Designing a minibinder against a Treponema parvum phasin family protein

The site on this phasin family protein from Treponema parvum posed a problem of mixed chemistry. Its helices displayed aromatic and aliphatic side chains among many lysines, so a binder had to cover greasy surface while leaving nearby charges paired or in water.

Target sequence: MGKFTDQVKGYLDKGVAASKIALDKAGTVVQGLGELGVLKFEHKKLNSDKKKTLQRLGSEVYSLSSAKGVEQISFEDEKISGIIKELKTLDKEINKREKKIKAMEKDEKR

Starting minibinder, 79 residues: SKEARAMEMASKILRIHLEFENAGPDPEKERRLRRKLRRVARRYMPPSDAELIVDAIAVGEEDMAIFVAKRAILAILNQ

Here is the predicted structure of the unmutated complex.
């Protein structure tokens, strides 16, 4: 039984059995992901986006390599260059989140 | 009743979450499941929250998915 199912069913069962006030008093333990939780979600979503963008790059390169008479593929190709620019932007955004996550986790240990 | 509505939402979302877990890496199946979950979520929560839970479940970030689901349950029980 996965974490999502256990947590959602447990919360639902408490709410059905008790009033909204009782649920609020029990302390919606996950009511705040906090800044750290949001950063971790964004980091994972950005990495997923990067994976899909790398797949697009691979597909474009493969398509170009399969064209008759093509022996070299240039990074100056408009489609290839555009996808690489997207990847560089994603890497910057990923790095920003990684730095913030590391800083916040270091502060929590203090 | 508001309890029945919360239970209905939870049941549908939990079932779709299981479908995501069983889907493997098939991009077309992921697109179908995203549409299915978005349709369900938008009946019960604001569009922004619906997109959050779709993204969270699809990328496997369970803490965000749990948070959004609990927020929706609480909102429904407050109606």
């Amino acid at each position: 039984m996965g974490k999502f199912t256990d947590q959602v069913k447990g919360y639902l069962d408490k709410g059905v059995a008790a009033s909204k006030i009782a649920l609020d008093k029990a302390g919606t333990v996950v009511q705040g992901l906090g800044e750290l939780g949001v950063l971790k979600f964004e980091h994972k979503k950005l990495n997923s986006d990067k994976k899909k963008t790398l797949q697009r790059l691979g597909s474009e390169v493969y398509s170009l390599s399969s064209a008759k008479g093509v022996e070299q593929i240039s990074f100056e190709d408009e489609k290839i260059s555009g996808i690489i620019k997207e990847l560089k932007t994603l890497d910057k955004e990923i790095n920003k989140r990684e730095k913030k996550i590391k800083a916040m986790e270091k502060d929590e240990k203090r | 009743s508001k309890e029945a509505r919360a239970m209905e939402m939870a049941s549908k979302i939990l079932r779709i979450h299981l479908e995501f877990e069983n889907a493997g890496p098939d991009p077309e199946k992921e697109r179908r499941l995203r549409r299915k979950l978005r349709r369900v979520a938008r009946r019960y929560m604001p569009p922004s929250d619906a997109e959050l839970i779709v993204d969270a479940i699809a990328v496997g970030e369970e803490d965000m998915a749990i948070f959004v689901a609990k927020r929706a349950i609480l909102a429904i029980l407050n109606q």

All structures and outcomes described here were computed, and none was confirmed by experiment.

In the starting model, binder helix 1 lay along the target from Phe4 to Val16. Helix 4 touched that stretch and the region around target Leu33, helix 3 and the following loop met target Phe41, Lys44 and Lys45, and helix 2 approached target Lys52. Each candidate was made by mutating the best design so far, initially the starting binder, and was compared with it.

Candidate 1 combined Ala56Val with Asn78His and was predicted to bind far worse. Binder Ala56 in helix 3 had rested against target Phe41, while Asn78 at the end of helix 4 had only grazed target Lys20. The candidate could not be placed reliably on the target. A branched valine may have crowded the aromatic ring, but neither mutation was tested alone.

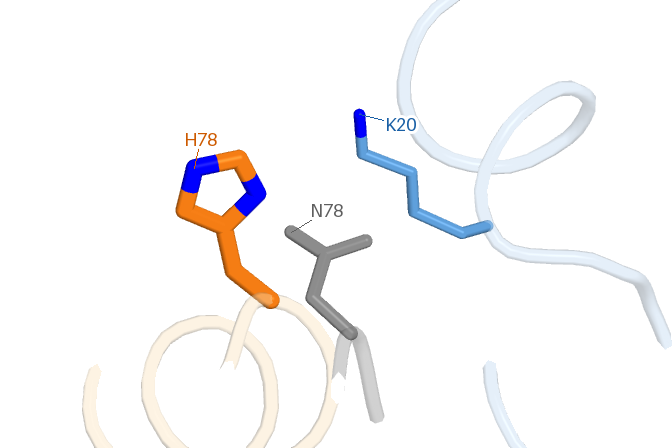
Asn78His near target Lys20, overlaid on the earlier pose, with the old side chain gray, the new one orange and target residues blue. Dashes in these pictures mark polar contacts in a single prediction; only those that persist from model to model count as bonds in the text.

Candidate 2 carried Glu61Met, Glu62Tyr and Ala65Tyr, which were expected to reduce affinity sharply. The binder's loop residue Glu61 had touched target Phe41 and Lys44. In helix 4, Glu62 had brushed target Lys3 and Phe4, and Ala65 had sat against the latter. No dependable pose emerged. Removing acids near lysines and adding bulky rings could both have been costly.

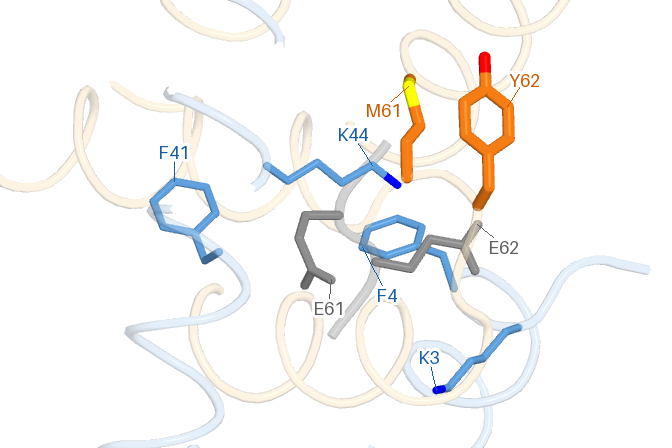
Glu61Met and Glu62Tyr on the earlier pose, with target Lys3, Phe4, Phe41 and Lys44.

With Gly60Pro and Lys70Thr, candidate 3 was predicted to bind much worse. The backbone of binder Gly60 had hydrogen-bonded to target Lys44. Binder Lys70 in helix 4 had hydrogen-bonded to target Gln7 and lain against target Tyr11 and Val30. The new arrangement was uncertain, though proline restricts a loop and threonine lacks lysine's reach.

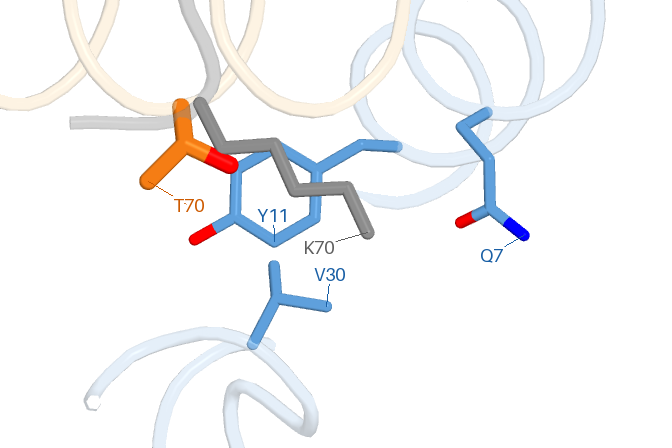
Lys70Thr on the earlier pose, with target Gln7, Tyr11 and Val30.

Candidate 4 paired His17Tyr with Lys70Leu, and a large drop in affinity was expected. Binder His17 in helix 1 had contacted target Phe4. Tyrosine needs more room, and leucine could not supply the lysine's hydrogen bond to target Gln7. Without a trustworthy pose, either explanation remained conjecture.

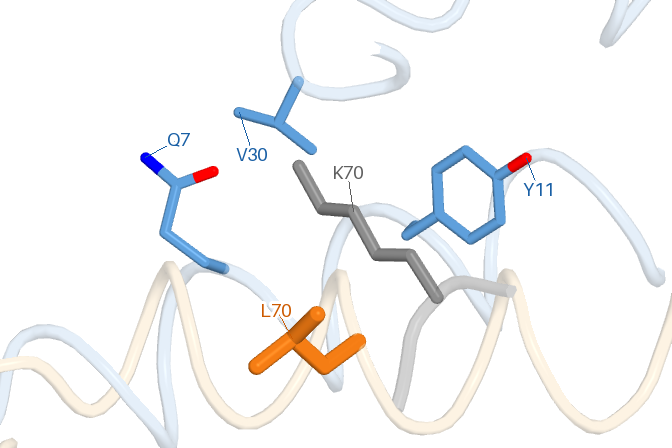
Lys70Leu on the earlier pose, beside target Gln7, Tyr11 and Val30.

Ala56Glu and Asp63Ser, in candidate 5, were expected to reduce affinity greatly. The first put a charge where alanine had met target Phe41, and the second removed the helix 4 acid that formed a salt bridge with target Lys3. Both were plausible liabilities, although the model settled on no clear binding mode.

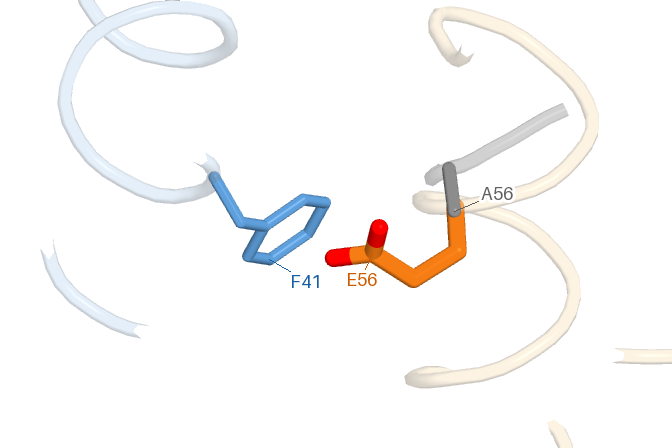
Ala56Glu on the earlier pose, beside target Phe41.

Candidate 6 introduced Glu30Ala, Arg34Trp and Lys70Arg and was predicted to bind far worse. In binder helix 2, Glu30 had formed a salt bridge with target Lys52, while Arg34 had held a like charge near that lysine. The mutations removed the attraction along with the possible repulsion, and put a broader charged group beside target Gln7. The resulting contacts could not be established.

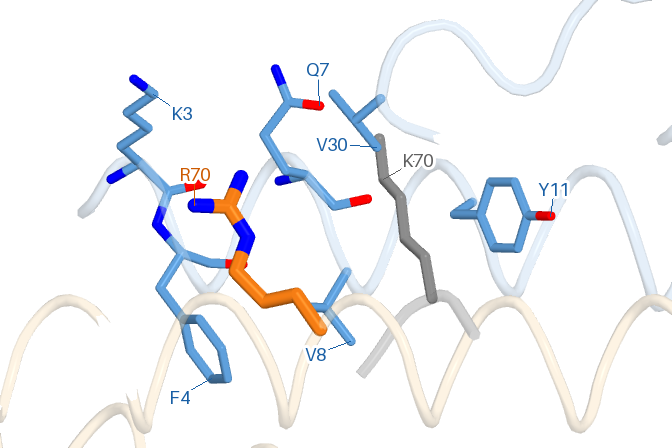
Lys70Arg on the earlier pose, with target residues including Gln7, Tyr11 and Val30.

Candidate 7, with His17Tyr and Ile66Ser, was predicted to bind worse. Both original residues had touched target Phe4, and the isoleucine in helix 4 had also met target Lys3 and Gln7. A small polar serine probably offered less cover for the ring, but the pose was too uncertain to show this.

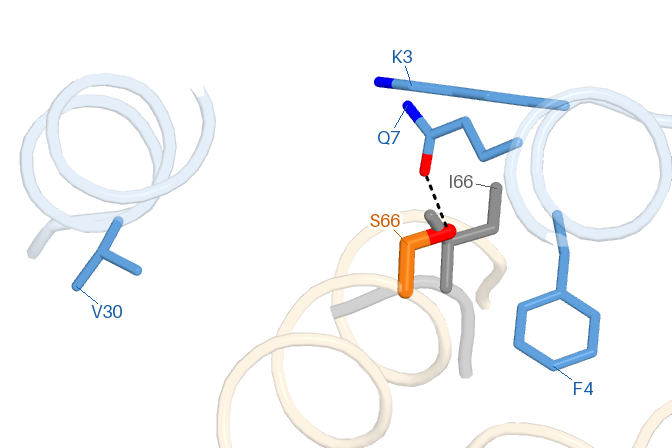
Ile66Ser with target Lys3, Phe4, Gln7 and Val30.

In candidate 8, Glu61Lys and Phe67Val were expected to reduce affinity severely. Binder Phe67 in helix 4 had spanned target Val30, Gln31 and Leu33. Valine shrank that side chain, while the charge reversal in the loop may have repelled target Lys44. No reliable placement was found, and the starting binder remained the best design so far.

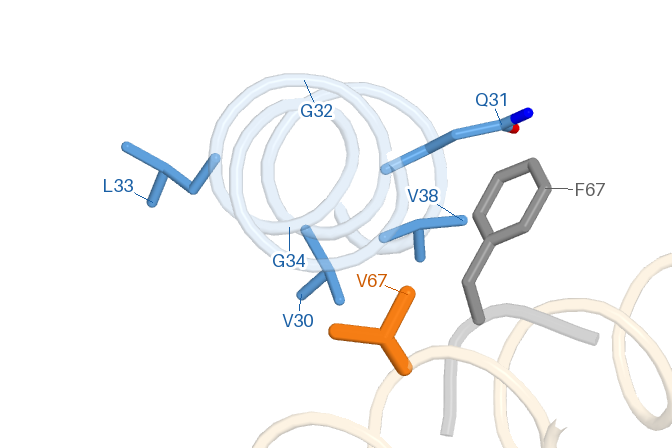
Phe67Val with target residues including Val30, Gln31 and Leu33.

Candidate 9 combined Met7Gln, Val59Met and Phe67Ala and was predicted to bind better. In helix 1, binder Gln7 kept methionine's contacts with target Leu12 and Val16 and added hydrogen bonds to their backbone, something an amide can offer beside a greasy surface. At the end of helix 3, the longer Met59 reached target Phe41 and Lys45 as well as Lys44. Binder Ala67 retained only target Leu33.

Elsewhere, binder Ala10 and Ser11 gained contact with target Leu12, while binder Gly60 lost its hydrogen bond and binder Leu14 left target Val8. The gains apparently outweighed the losses, though no single mutation could be credited. All three were carried forward.

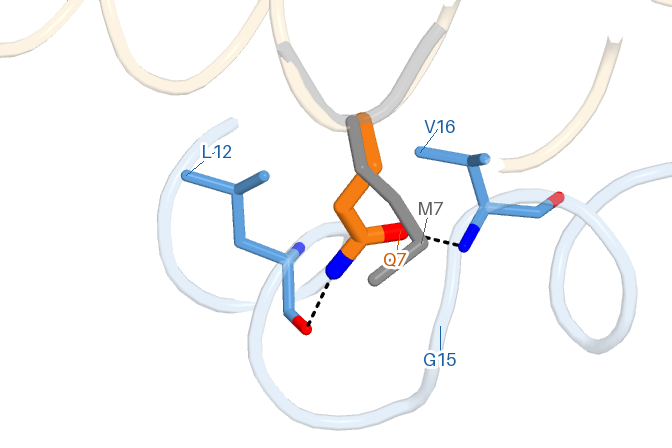
Met7Gln with target Leu12, Gly15 and Val16, the old binder overlaid on the new pose.

Candidate 10 made Ala69Gly, Lys70Arg and Ile73Tyr in helix 4 and was predicted to bind far worse. Glycine lost alanine's faint contact with target Phe4 and may have loosened the helix. Arginine kept target Leu23 but traded Tyr11 for Val29, and tyrosine met target Tyr11 where isoleucine had met Val16. Binder Gln7 also lost its hydrogen bonds to the target backbone, suggesting that the disturbance spread to helix 1.

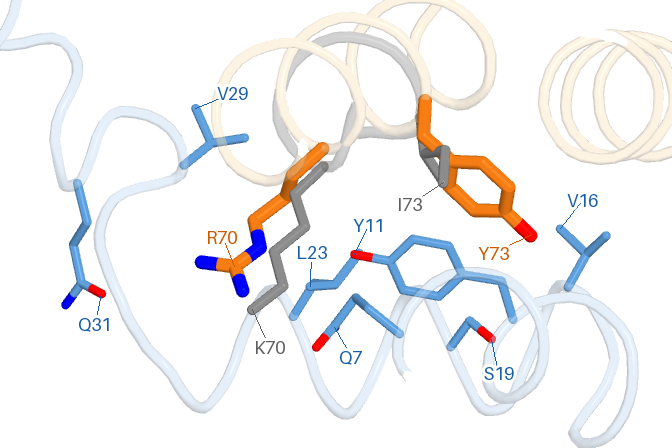
Lys70Arg and Ile73Tyr with target residues including Tyr11, Val16, Leu23 and Val29.

For candidate 11, Met59Glu, Val68Ala and Ala69Lys were expected to reduce affinity markedly. Binder Met59 had lain across target Phe41, Lys44 and Lys45, whereas binder Val68 and Ala69 had only skimmed target Leu33 and Phe4, respectively. No credible pose resulted. Glutamate might suit the lysines, but placing charges beside both phenylalanines may have cost more.

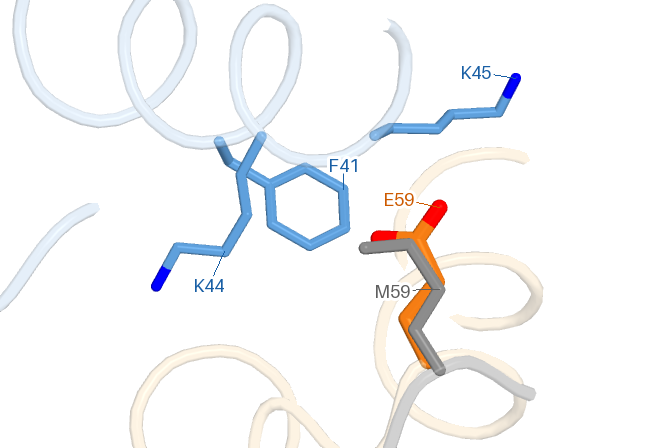
Met59Glu on the earlier pose, with target Phe41, Lys44 and Lys45.

Candidate 12 carried Ala67Lys and Lys70Leu and was predicted to bind worse. Binder position 67 still touched target Leu33. The leucine kept target Tyr11 and exchanged Leu23 for Ala26, Val29 and Val30. Despite this nonpolar packing, the hydrogen bonds from binder Gln7 disappeared, which may explain the decline.

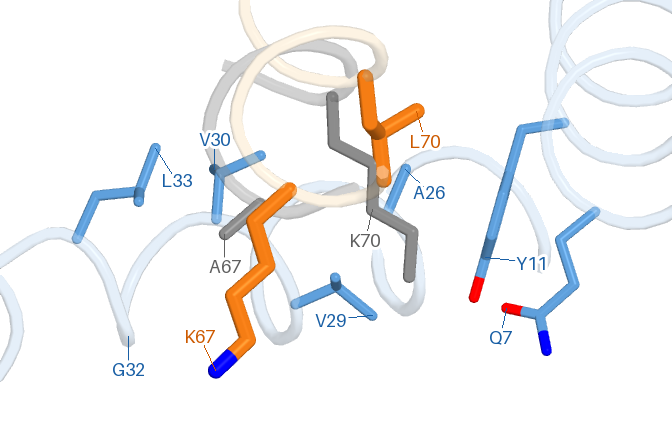
Lys70Leu and Ala67Lys with target residues including Tyr11, Ala26, Val29, Val30 and Leu33.

Gln7Tyr, Glu62Trp and Met64Phe, in candidate 13, were expected to reduce affinity. Tyrosine touched target Leu12 but made none of glutamine's hydrogen bonds. Binder Glu62 had by now been hydrogen-bonding to the backbone of target Lys3, and tryptophan found no lasting contact in its place. Binder Phe64 in helix 4 added target Val38 to Leu33 and Phe41, apparently too little to compensate.

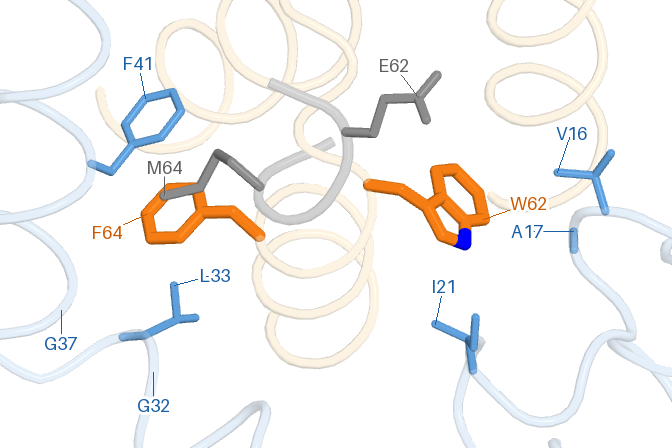
Met64Phe and Glu62Trp with target residues including Leu33, Gly37 and Phe41.

Candidate 14 paired Glu30Gln with Glu62Ile, and much worse binding was predicted. Glutamine neutralized the salt bridge partner of target Lys52, and an isoleucine side chain could not hydrogen-bond to the backbone of target Lys3. The complex was poorly defined, so the loss could have come from either acid or both.

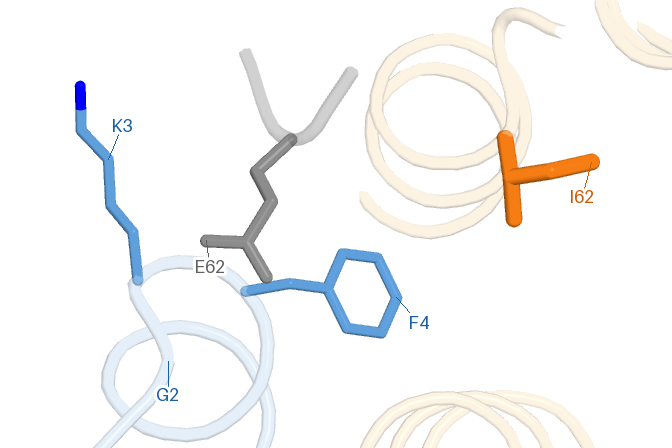
Glu62Ile on the earlier pose, with target Gly2, Lys3 and Phe4.

In candidate 15, Ile66Leu and Ala67Asn were expected to enhance affinity. Leucine kept target Lys3, Phe4 and Gln7, and asparagine kept target Leu33, so the direct contacts did not explain the gain. A subtle reseating may have helped: binder His17 gained a hydrogen bond to target Thr5, binder Leu14 regained target Val8, and binder Ala69 settled against target Phe4. Binder Glu61 and Glu62 lost packing against target Lys44 and Lys3, respectively. Both mutations were kept in the new best design so far.

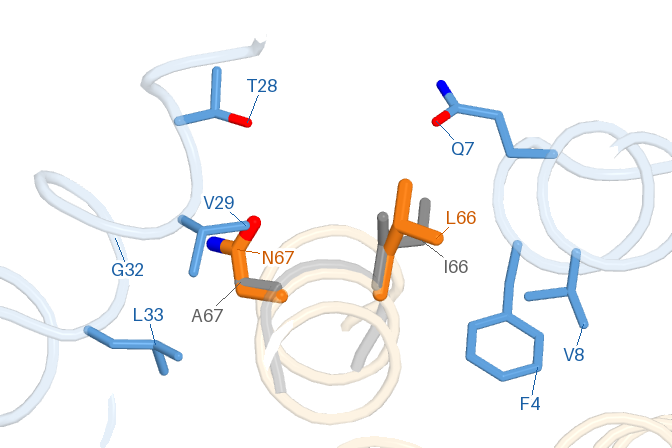
Ile66Leu and Ala67Asn with target residues including Phe4, Gln7, Val8 and Leu33.

Candidate 16 restored two starting residues through Gln7Met and Asn67Phe and was predicted to bind far worse. Methionine touched target Leu12 and Gly15 but gave up the backbone hydrogen bonds. Phenylalanine added target Val30 to Leu33, while binder Arg71 lost target Leu33 and binder Glu62 lost its hydrogen bond to the backbone of target Phe4. Binder Lys70 regained its bond to target Gln7, yet the more hydrophobic pair seemed to fit less well overall.

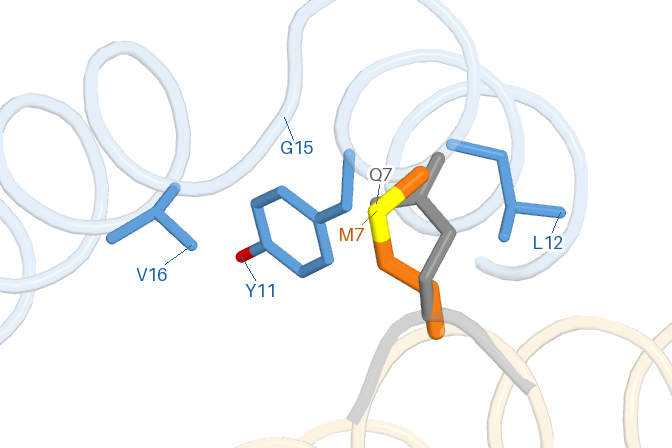
Gln7Met with target Tyr11, Leu12, Gly15 and Val16.

The best design overall was candidate 15, which carried Met7Gln, Val59Met, Ile66Leu and Phe67Asn relative to the start. It was predicted to bind far better than the starting binder, with moderate confidence in the modelled interface.

Final sequence: SKEARAQEMASKILRIHLEFENAGPDPEKERRLRRKLRRVARRYMPPSDAELIVDAIAMGEEDMALNVAKRAILAILNQ

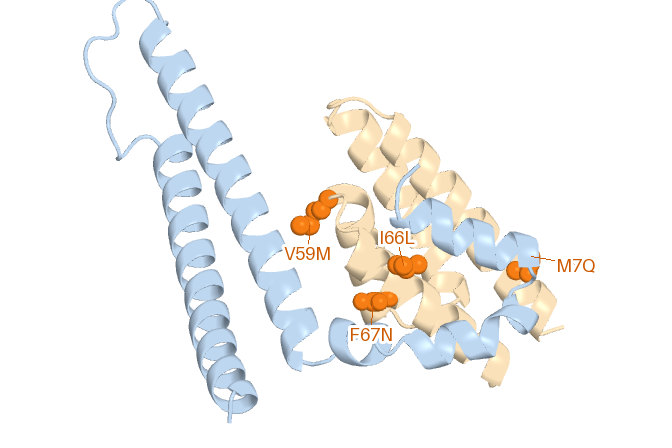
The whole final complex, with the target pale blue, the binder pale orange and side chains that differ from the start as orange spheres.

The predictions favored nonpolar cover for the target's phenylalanines, edged by specific polar contacts. Target Phe4 was surrounded by binder Ile13, Leu14, His17, Ala65, Leu66 and Ala69. Target Phe41 was covered by binder Leu52, a small Ala56 and flexible methionines at 59 and 64. Glutamine was favored at binder position 7, where it hydrogen-bonded to the backbone of target Leu12 and Val16, and every candidate modelled as losing those bonds was predicted to bind worse. Acids at binder positions 30, 61 and 63 paired with target Lys52, Lys44 and Lys3, respectively, while binder Glu62 engaged the backbone of target Lys3 and Phe4. Beside target Leu33, the favored designs had alanine or asparagine at binder position 67. Lysine remained at binder position 70, its long chain lying against target Tyr11, Leu23 and Val29.

The predictions disfavored combinations that removed those acids, replaced binder Lys70, put proline at 60 or serine at 66, or placed larger or charged residues at alanines 56, 65 and 69. Added hydrophobic contact was also a poor trade when hydrogen bonds to the target backbone were lost with it. Because every candidate carried several mutations, these preferences for individual positions remained inferences.